Designing an antibody Fv against the putative mRNA interferase YoeB

Target, bacterial YoeB: MPSDERPLKLTWTLAAWEDYQYWQSQDKKTLKRINALIQDCLRHPFEGIGKPEPLRENLSGFWSRRIDETHRLVYCVDGEALVVIACRYHY

Starting Fv, numbered sequentially along each chain: VH: QVQLVQSGAEVKKPGSSVKVSCKASGGTSGINFYGWVRQAPGQGLEWVGSVSPNSGRTNYARKFQGRVTITADKSSNIAYMELTSLRFEDTAVYYCARVNFLIVVGSDDPDDGPSGVWGQGTTVTVSS VL: QSALTQPPSASGSPGQSVTISCTGTYNDIRGVGFFSWYQQHAGKVPKLMIFEDKFRPSGVPDRFSGSKSGNTASLTVSGLQAEDEADYYCSSGIAGFRNLVFGGGTKLTVL

Folding the sequences together gives this model.
């Protein structure tokens, strides 16, 4: 069968969107990194830059990519949507 | 704008099964989740489980694992909850809810914003 | 059993503020877990009042506010009115759509 690739719709929790807006106002360099990670997620959500790894147990179905030592992009894929859960902190 | 209409009341014997339907009208966003919540007489709210109609992915409360199946038919906009091996303590009102706490930045579709709508409830009575 | 603990009751006089707490241990992923609050009048379906800790859906008056500190969520009802007399449930989950759990409910009485 031919490969059927469809664009994922970029969606956010309101909390994740607040994280993103924090970076827009506070650190453009980190914002550019986050944008690169999101763009890569939209092309191939489970592999690529930022050491994508699946999360386990209560977080099963969620994925993480490294923004830097402190911050992670946490996301999942739900049908046609890429859902950004968080892009700030990693306690 | 989204409305949820649930199937009618059921009276069931212990050990049998019940399947409750929840039909959504309105709402065309692909970013919606159906949740099932029950409330026994005089008791609080208890989460049963949820399903994404887009992916079919489910999450069930541990208490119901093995006895509940939640499905959604995206083409008909109907979600179902089936509960098997019914017991007297399963007597409750079962609510469906369709929730979307997600946003699509730059979308002008009114159905892409946050929402939470509940059905009218379906009374399930387990009686001998 | 719920993993979220609420006081079974709360009360206040008209015009005062009342805060209902909700404490749990389910938030283990670095701020991605969040709380919702539901209002239920006797014999009615529940209504969403607060989602993602602090956001109000359209049509919910701003005298209802939510906050979170650590594993404790708070619902504050200011300018208390007779119509606020209801049961209030907190709910917690991962990303707002998975693994929801409810608190046992708090009966709010307006004196």
């Amino acid at each position: 069968m031919p490969s059927d690739e469809r664009p994922l719709k970029l969606t956010w929790t309101l909390a994740a969107w607040e994280d993103y807006q924090y970076w827009q106002s506070q650190d453009k360099k980190t914002l550019k990194r986050i944008n690169a990670l999101i763009q890569d997620c939209l092309r191939h959500p489970f592999e690529g830059i930022g050491k994508p790894e699946p999360l386990r147990e209560n977080l099963s179905g969620f994925w993480s990519r490294r923004i830097d030592e402190t911050h992670r992009l946490v996301y999942c894929v739900d049908g046609e949507a890429l859902v950004v859960i968080a892009c700030r902190y990693h306690y | 704008q989204v409305q949820l209409v649930q199937s009618g009341a059921e009276v069931k014997k212990p050990g049998s099964s019940v399947k409750v339907s929840c039909k959504a009208s309105g709402g065309t966003s692909g970013i919606n989740f159906y949740g099932w919540v029950r409330q026994a007489p005089g008791q609080g709210l208890e989460w049963v489980g949820s399903v994404s109609p887009n992916s079919g992915r489910t999450n069930y409360a541990r208490k119901f694992q093995g006895r509940v199946t939640i499905t959604a038919d995206k083409s008909s906009n109907i979600a179902y909850m089936e509960l098997t091996s019914l017991r007297f303590e399963d007597t409750a009102v079962y609510y469906c809810a369709r929730v979307n706490f997600l946003i699509v930045v730059g979308s002008d579709d009114p159905d892409d914003g946050p929402s939470g709508v509940w059905g009218q409830g379906t009374t399930v009575t387990v009686s001998s | 059993q719920s993993a979220l603990t609420q006081p079974p009751s709360a009360s206040g006089s008209p015009g005062q503020s009342v805060t209902i707490s909700c404490t749990g241990t389910y938030n283990d992923i670095r701020g991605v877990g969040f709380f919702s609050w539901y209002q239920q009048h006797a014999g009615k379906v529940p209504k969403l009042m607060i989602f993602e800790d602090k956001f109000r859906p359209s049509g919910v008056p701003d005298r209802f506010s939510g906050s979170k500190s650590g594993n404790t969520a708070s619902l504050t009802v200011s300018g208390l009115q007779a119509e606020d007399e209801a049961d209030y449930y907190c709910s917690s989950g991962i990303a707002g759509f998975r693994n929801l759990v409810f608190g046992g409910g708090t009966k709010l009485t307006v004196l």

The structures and changes in binding described here are computed, not measured.

1. The swap VL I29->Y, in CDR-L1, is predicted to leave binding about the same. Isoleucine lies against target L59 and F62, whereas tyrosine keeps only L59, and VH I31 leaves target T11. The larger ring brings no evident advantage, and the starting design remains the parent.

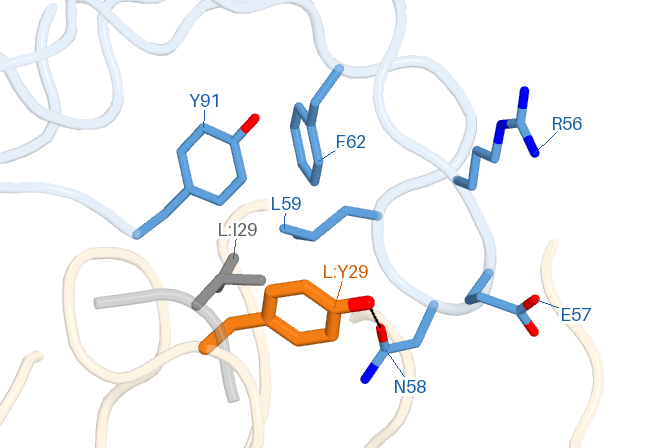
VL I29->Y near target N58, L59 and F62, with the old side chain gray, the new one orange and target residues blue. Here and below, any dashes link polar atoms that lie close in one sampled model; the description keeps to bonds found in a majority of the models.

2. VL G96->L, in CDR-L3, is predicted to strengthen binding. Glycine has no lasting contact, while leucine reaches F62 and C76 on the target's strands. VL R98 trades its contact with F62 for a hydrogen bond to the target N58 backbone, and VL R30 meets target L59. Covering nonpolar surface probably accounts for the gain. This mutant becomes the parent.

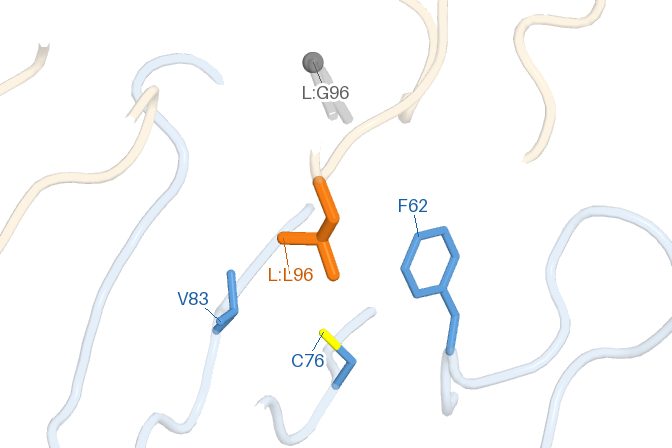
VL G96->L with target F62, C76 and V83, the old binder overlaid on the new pose.

3. Together, VH S52->Y, VH N54->K and VL R98->Q give a large predicted loss. In CDR-H2, tyrosine rests against target D78 without serine's hydrogen bond, and lysine forms a salt bridge with target E80. Glutamine loses arginine's bonds to the backbone of target N58 and S60, and VL L96 leaves target F62. New contacts, including a salt bridge from VH R57 to target D78, apparently fail to compensate. No single swap can be blamed, and the parent stays.

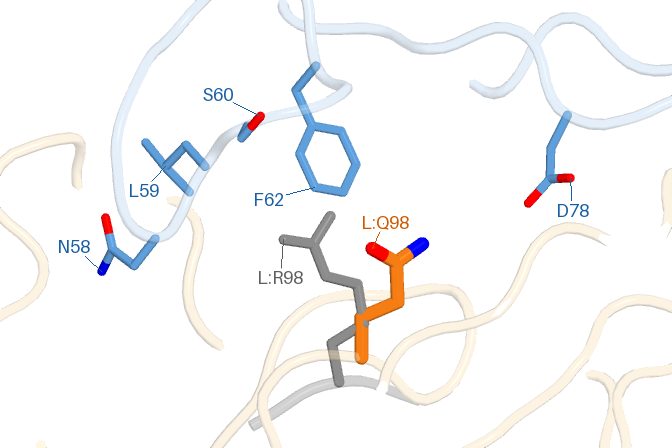
VL R98->Q with target N58, S60 and F62.

4. VL A95->P is computed to be favorable. Alanine touches target I85, and proline extends this contact to T13 and F62. Its ring plausibly fills the space better and may also stiffen CDR-L3. The swap is carried forward.

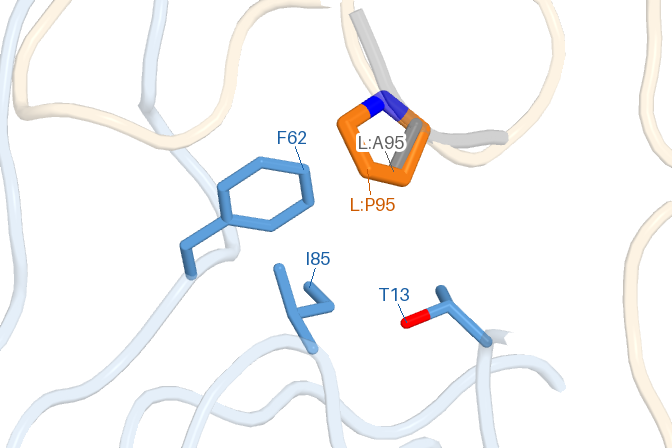
VL A95->P with target T13, F62 and I85.

5. The VL L96->Q mutant is predicted to bind more weakly. Leucine in this parent contacts target C76, D78 and V83. Glutamine keeps V83 and hydrogen-bonds to D78 but gives up C76, while VL P95 loses target F62. A polar amide seems a poor exchange for nonpolar contact here, even with a partner to bond to. Leucine is retained.

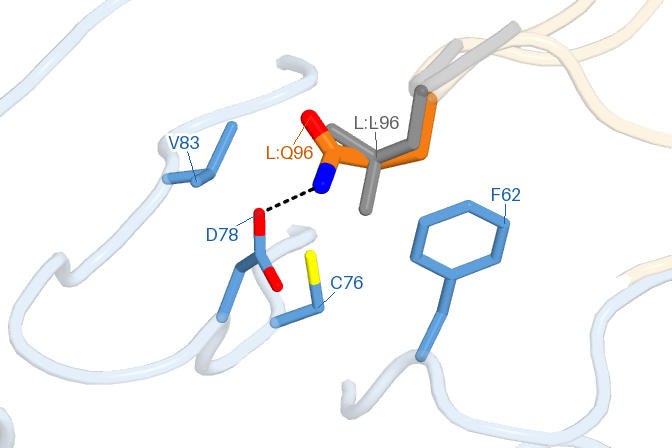
VL L96->Q with target C76, D78 and V83.

6. Combining VH I31->L, VH L102->F and VL V32->L yields a predicted gain. In CDR-H1, VH L31 keeps target T11 and adds D78. In CDR-H3, VH F102 adds target T11 and W12 to the existing T13 and V83. In CDR-L1, VL L32 keeps target L59 and exchanges I85 for F62 and Y91. Although VH I103 loses its packing against target W12, the broader hydrophobic coverage probably helps. The individual contributions are unknown, and all three swaps enter the parent.

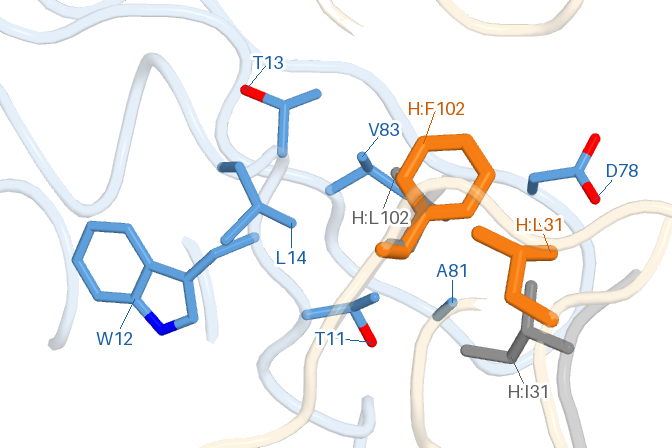
VH L102->F and VH I31->L with target T11, W12, T13, D78 and V83.

7. With VH R57->G, predicted binding is essentially unchanged. Arginine donates a hydrogen bond to the target V77 backbone, and glycine makes no lasting contact. That bond appears dispensable, perhaps because ordering a long, flexible side chain costs about as much as the bond returns. The parent is kept.

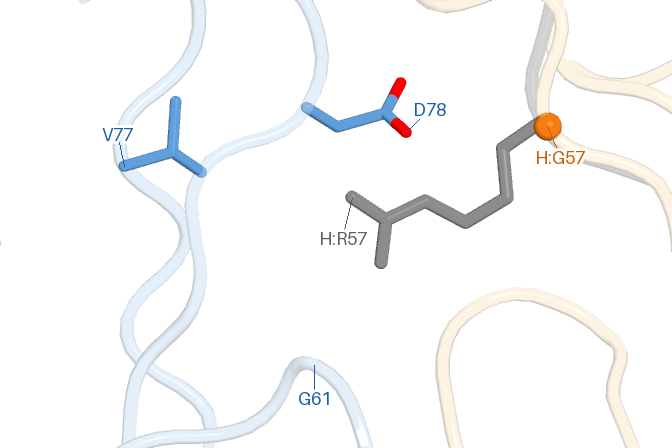
VH R57->G with target V77 and D78.

8. VH S55->G is predicted to weaken binding greatly. Serine nestles against target D78 and hydrogen-bonds to it, whereas glycine only grazes it. A short hydroxyl side chain suits a carboxylate, and its removal is the likely cause, though glycine may also loosen CDR-H2. Unlike the neighboring arginine's bond, this one appears to matter, and serine stays.

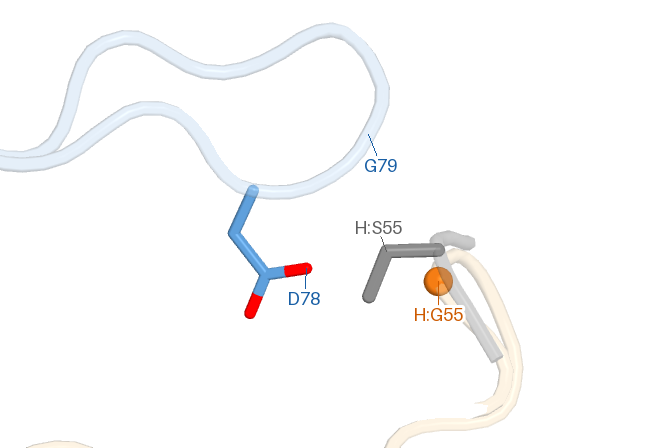
VH S55->G with target D78 and G79.

9. The mutant carrying VL G31->L, VL L32->S and VL L96->F is computed to be strongly unfavorable. The new VL L31 reaches target L59 and V74, but serine gives up the old leucine's hold on L59, F62 and Y91. Phenylalanine keeps neither F62 nor C76 of the target, so a larger hydrophobic group does not guarantee more contact. Uncovering this patch probably drives the loss, though the swaps cannot be separated. None is kept.

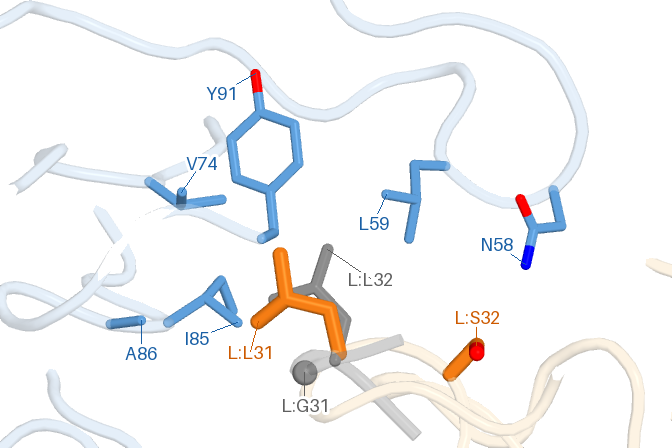
VL L32->S and VL G31->L with target N58, L59, V74 and Y91, the old binder overlaid on the new pose.

10. Pairing VL L32->Y with VL F55->V produces a large predicted loss. Tyrosine stays on target L59 but contacts V74 and A86 in place of F62 and Y91. In CDR-L2, valine retains L14 on the target helix but lacks phenylalanine's contact with E18. A poorer fit at either site could be responsible, and the parent stands.

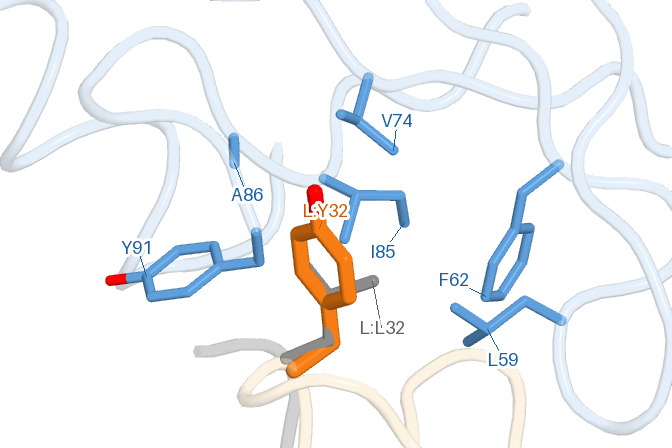
VL L32->Y with target L59, F62, V74, A86 and Y91.

11. With VH S55->Y and VH D112->M, the Fv is predicted to bind much more weakly. Serine's hydrogen bond to target D78 and aspartate's salt bridge to target K9 both vanish, and neither replacement finds a stable partner. VH V105 shifts from target W17 to L10, while VH L31 and VH V104 leave target T11. The result agrees with mutant 8 in suggesting a need for the serine, but the salt bridge's share is unresolved. Both swaps are dropped.

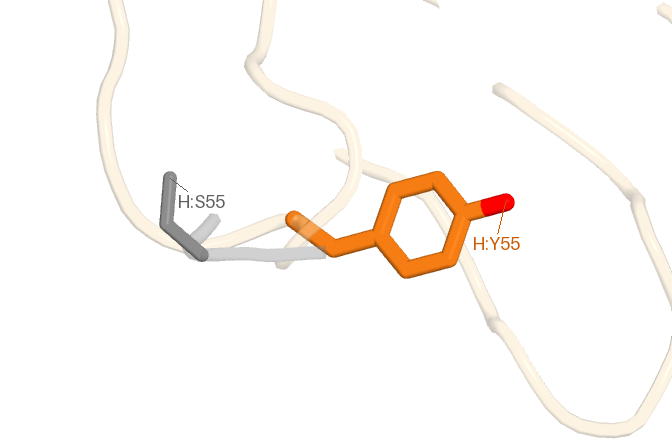
VH S55->Y, the old binder overlaid on the new pose, with no target residue close enough to draw.

12. VH S29->N makes no appreciable difference to predicted binding. Serine only brushes target K9, and asparagine has no persistent contact, so this CDR-H1 side chain seems to have little at stake. The parent is unchanged.

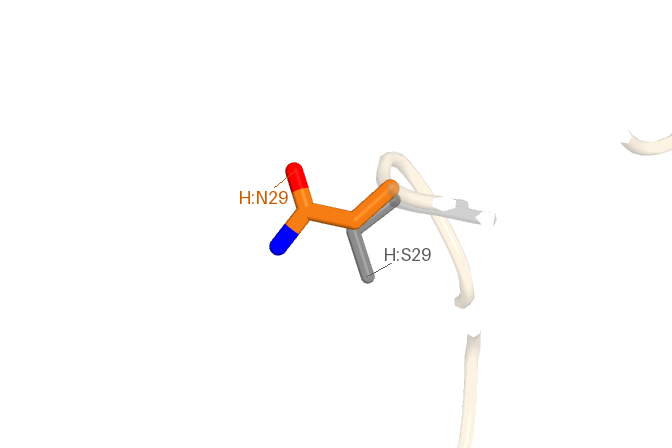
VH S29->N, with no target residue close enough to draw.

13. VH G116->D together with VL R30->G is predicted to strengthen binding. The CDR-H3 position has no lasting target contact before or after, and the CDR-L1 position only skims target Y91 in either form. Elsewhere, the VH S29 backbone bonds to target K9 and VH I103 regains its packing against target W12, while VL E52 loses a bond to the target A15 backbone. Contacts at the swapped positions do not explain the gain, which may arise from loop shape or overall charge. This mutant becomes the parent.

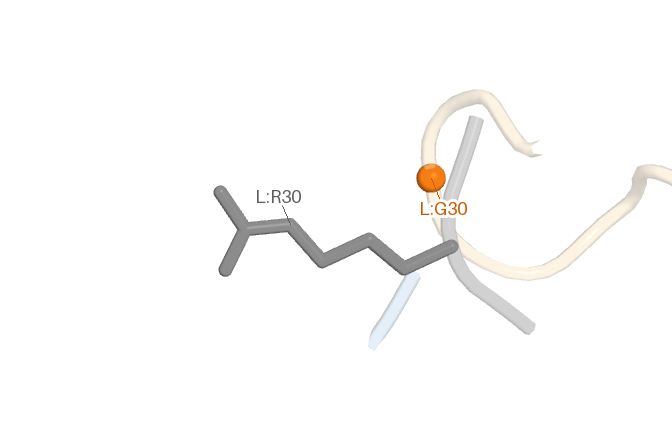
VL R30->G, with no target residue close enough to draw.

14. The combination of VH G30->S, VH P114->V and VL I94->E is computed to be highly unfavorable. The old side chains are marginal at the interface, and so are the new ones. Serine loses a faint contact with target K9, valine grazes target L14 as proline does, and glutamate retreats from target L59 and F62. VH S29 loses its bond to K9 and VH L31 leaves target D78, though VL E52 gains bonds to the target helix backbone. These changes hardly explain so large a loss. Replacing glycine and proline may disturb the loops, or a charge may be unwelcome near the hydrophobic patch. The parent stays.

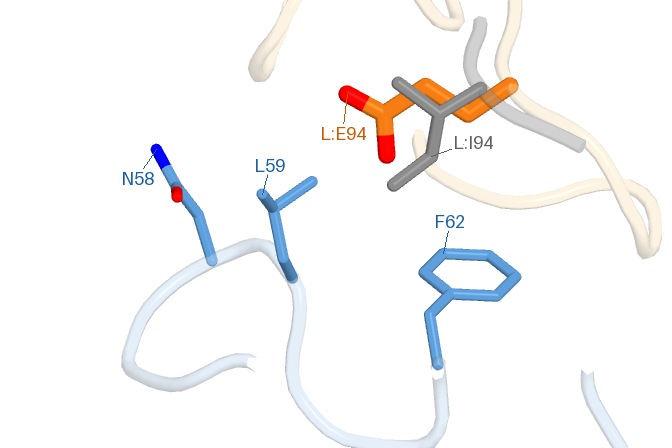
VL I94->E with target N58, L59 and F62.

15. VL F55->K brings a large predicted loss. Phenylalanine lies across target L14, A15 and E18. Lysine keeps L14 and forms a salt bridge with E18 but leaves A15, and VH contacts with target K9 and W12 are also lost. An exposed salt bridge probably cannot replace the ring's broad cover of the helix, a reading consistent with the valine in mutant 10. Phenylalanine is retained.

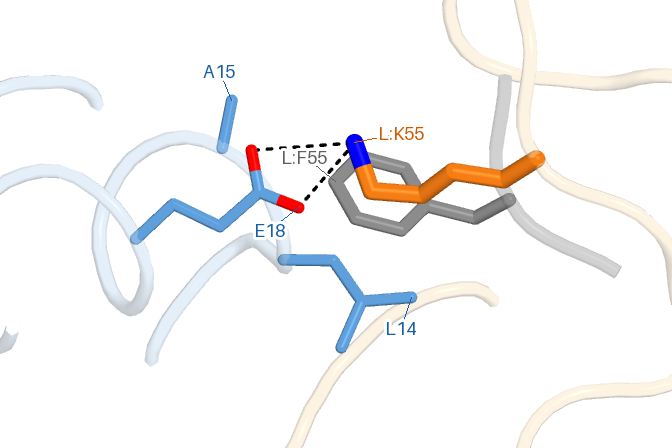
VL F55->K with target L14, A15 and E18.

The best design is mutant 13, which is predicted to bind much more tightly than the starting Fv and has a confidently modelled interface. It carries VH I31->L, VH L102->F, VH G116->D, VL R30->G, VL V32->L, VL A95->P and VL G96->L.

Final sequence: VH: QVQLVQSGAEVKKPGSSVKVSCKASGGTSGLNFYGWVRQAPGQGLEWVGSVSPNSGRTNYARKFQGRVTITADKSSNIAYMELTSLRFEDTAVYYCARVNFFIVVGSDDPDDGPSDVWGQGTTVTVSS VL: QSALTQPPSASGSPGQSVTISCTGTYNDIGGLGFFSWYQQHAGKVPKLMIFEDKFRPSGVPDRFSGSKSGNTASLTVSGLQAEDEADYYCSSGIPLFRNLVFGGGTKLTVL

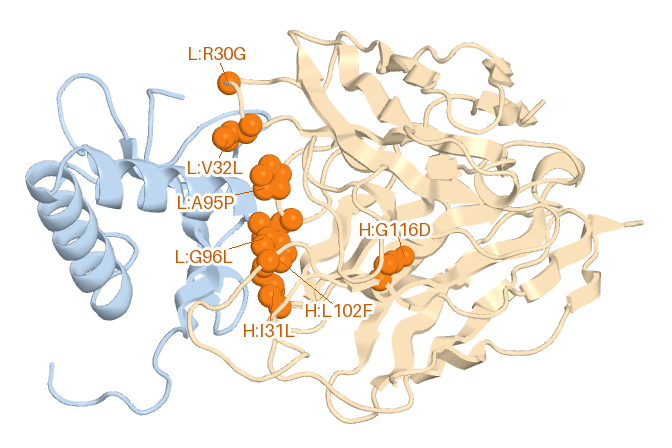
The final complex, with the target pale blue, the binder pale orange and side chains that differ from the start as orange spheres.

Against YoeB, the predictions favor well-fitted nonpolar side chains over the patch formed by target L59, F62, C76, I85 and Y91. VL P95 and VL L96 have the most direct support, and VL L32 is supported in combination. They also favor the aromatic VL F55 on the helix at target L14, A15 and E18, and a small hydrogen-bond donor, VH S55, at target D78.

In the model, hydrophobic VH L31 and VH F102 through V105 cover the target from K9 to W17, with VH I103 pairing backbone to backbone with target W12. VH S52 bonds to target D78, VH D112 pairs with target K9, VL K54 pairs with target E18, and VL R98 bonds to the backbone of target N58 and S60. These seem worth preserving, although none is tested alone. VH R57 and the side chain of VH S29 appear more forgiving.

The predictions argue against removing the hydroxyl at VH S55, assuming that bulkier residues fit better, or trading good hydrophobic contact at VL L96 or VL F55 for a new hydrogen bond or salt bridge.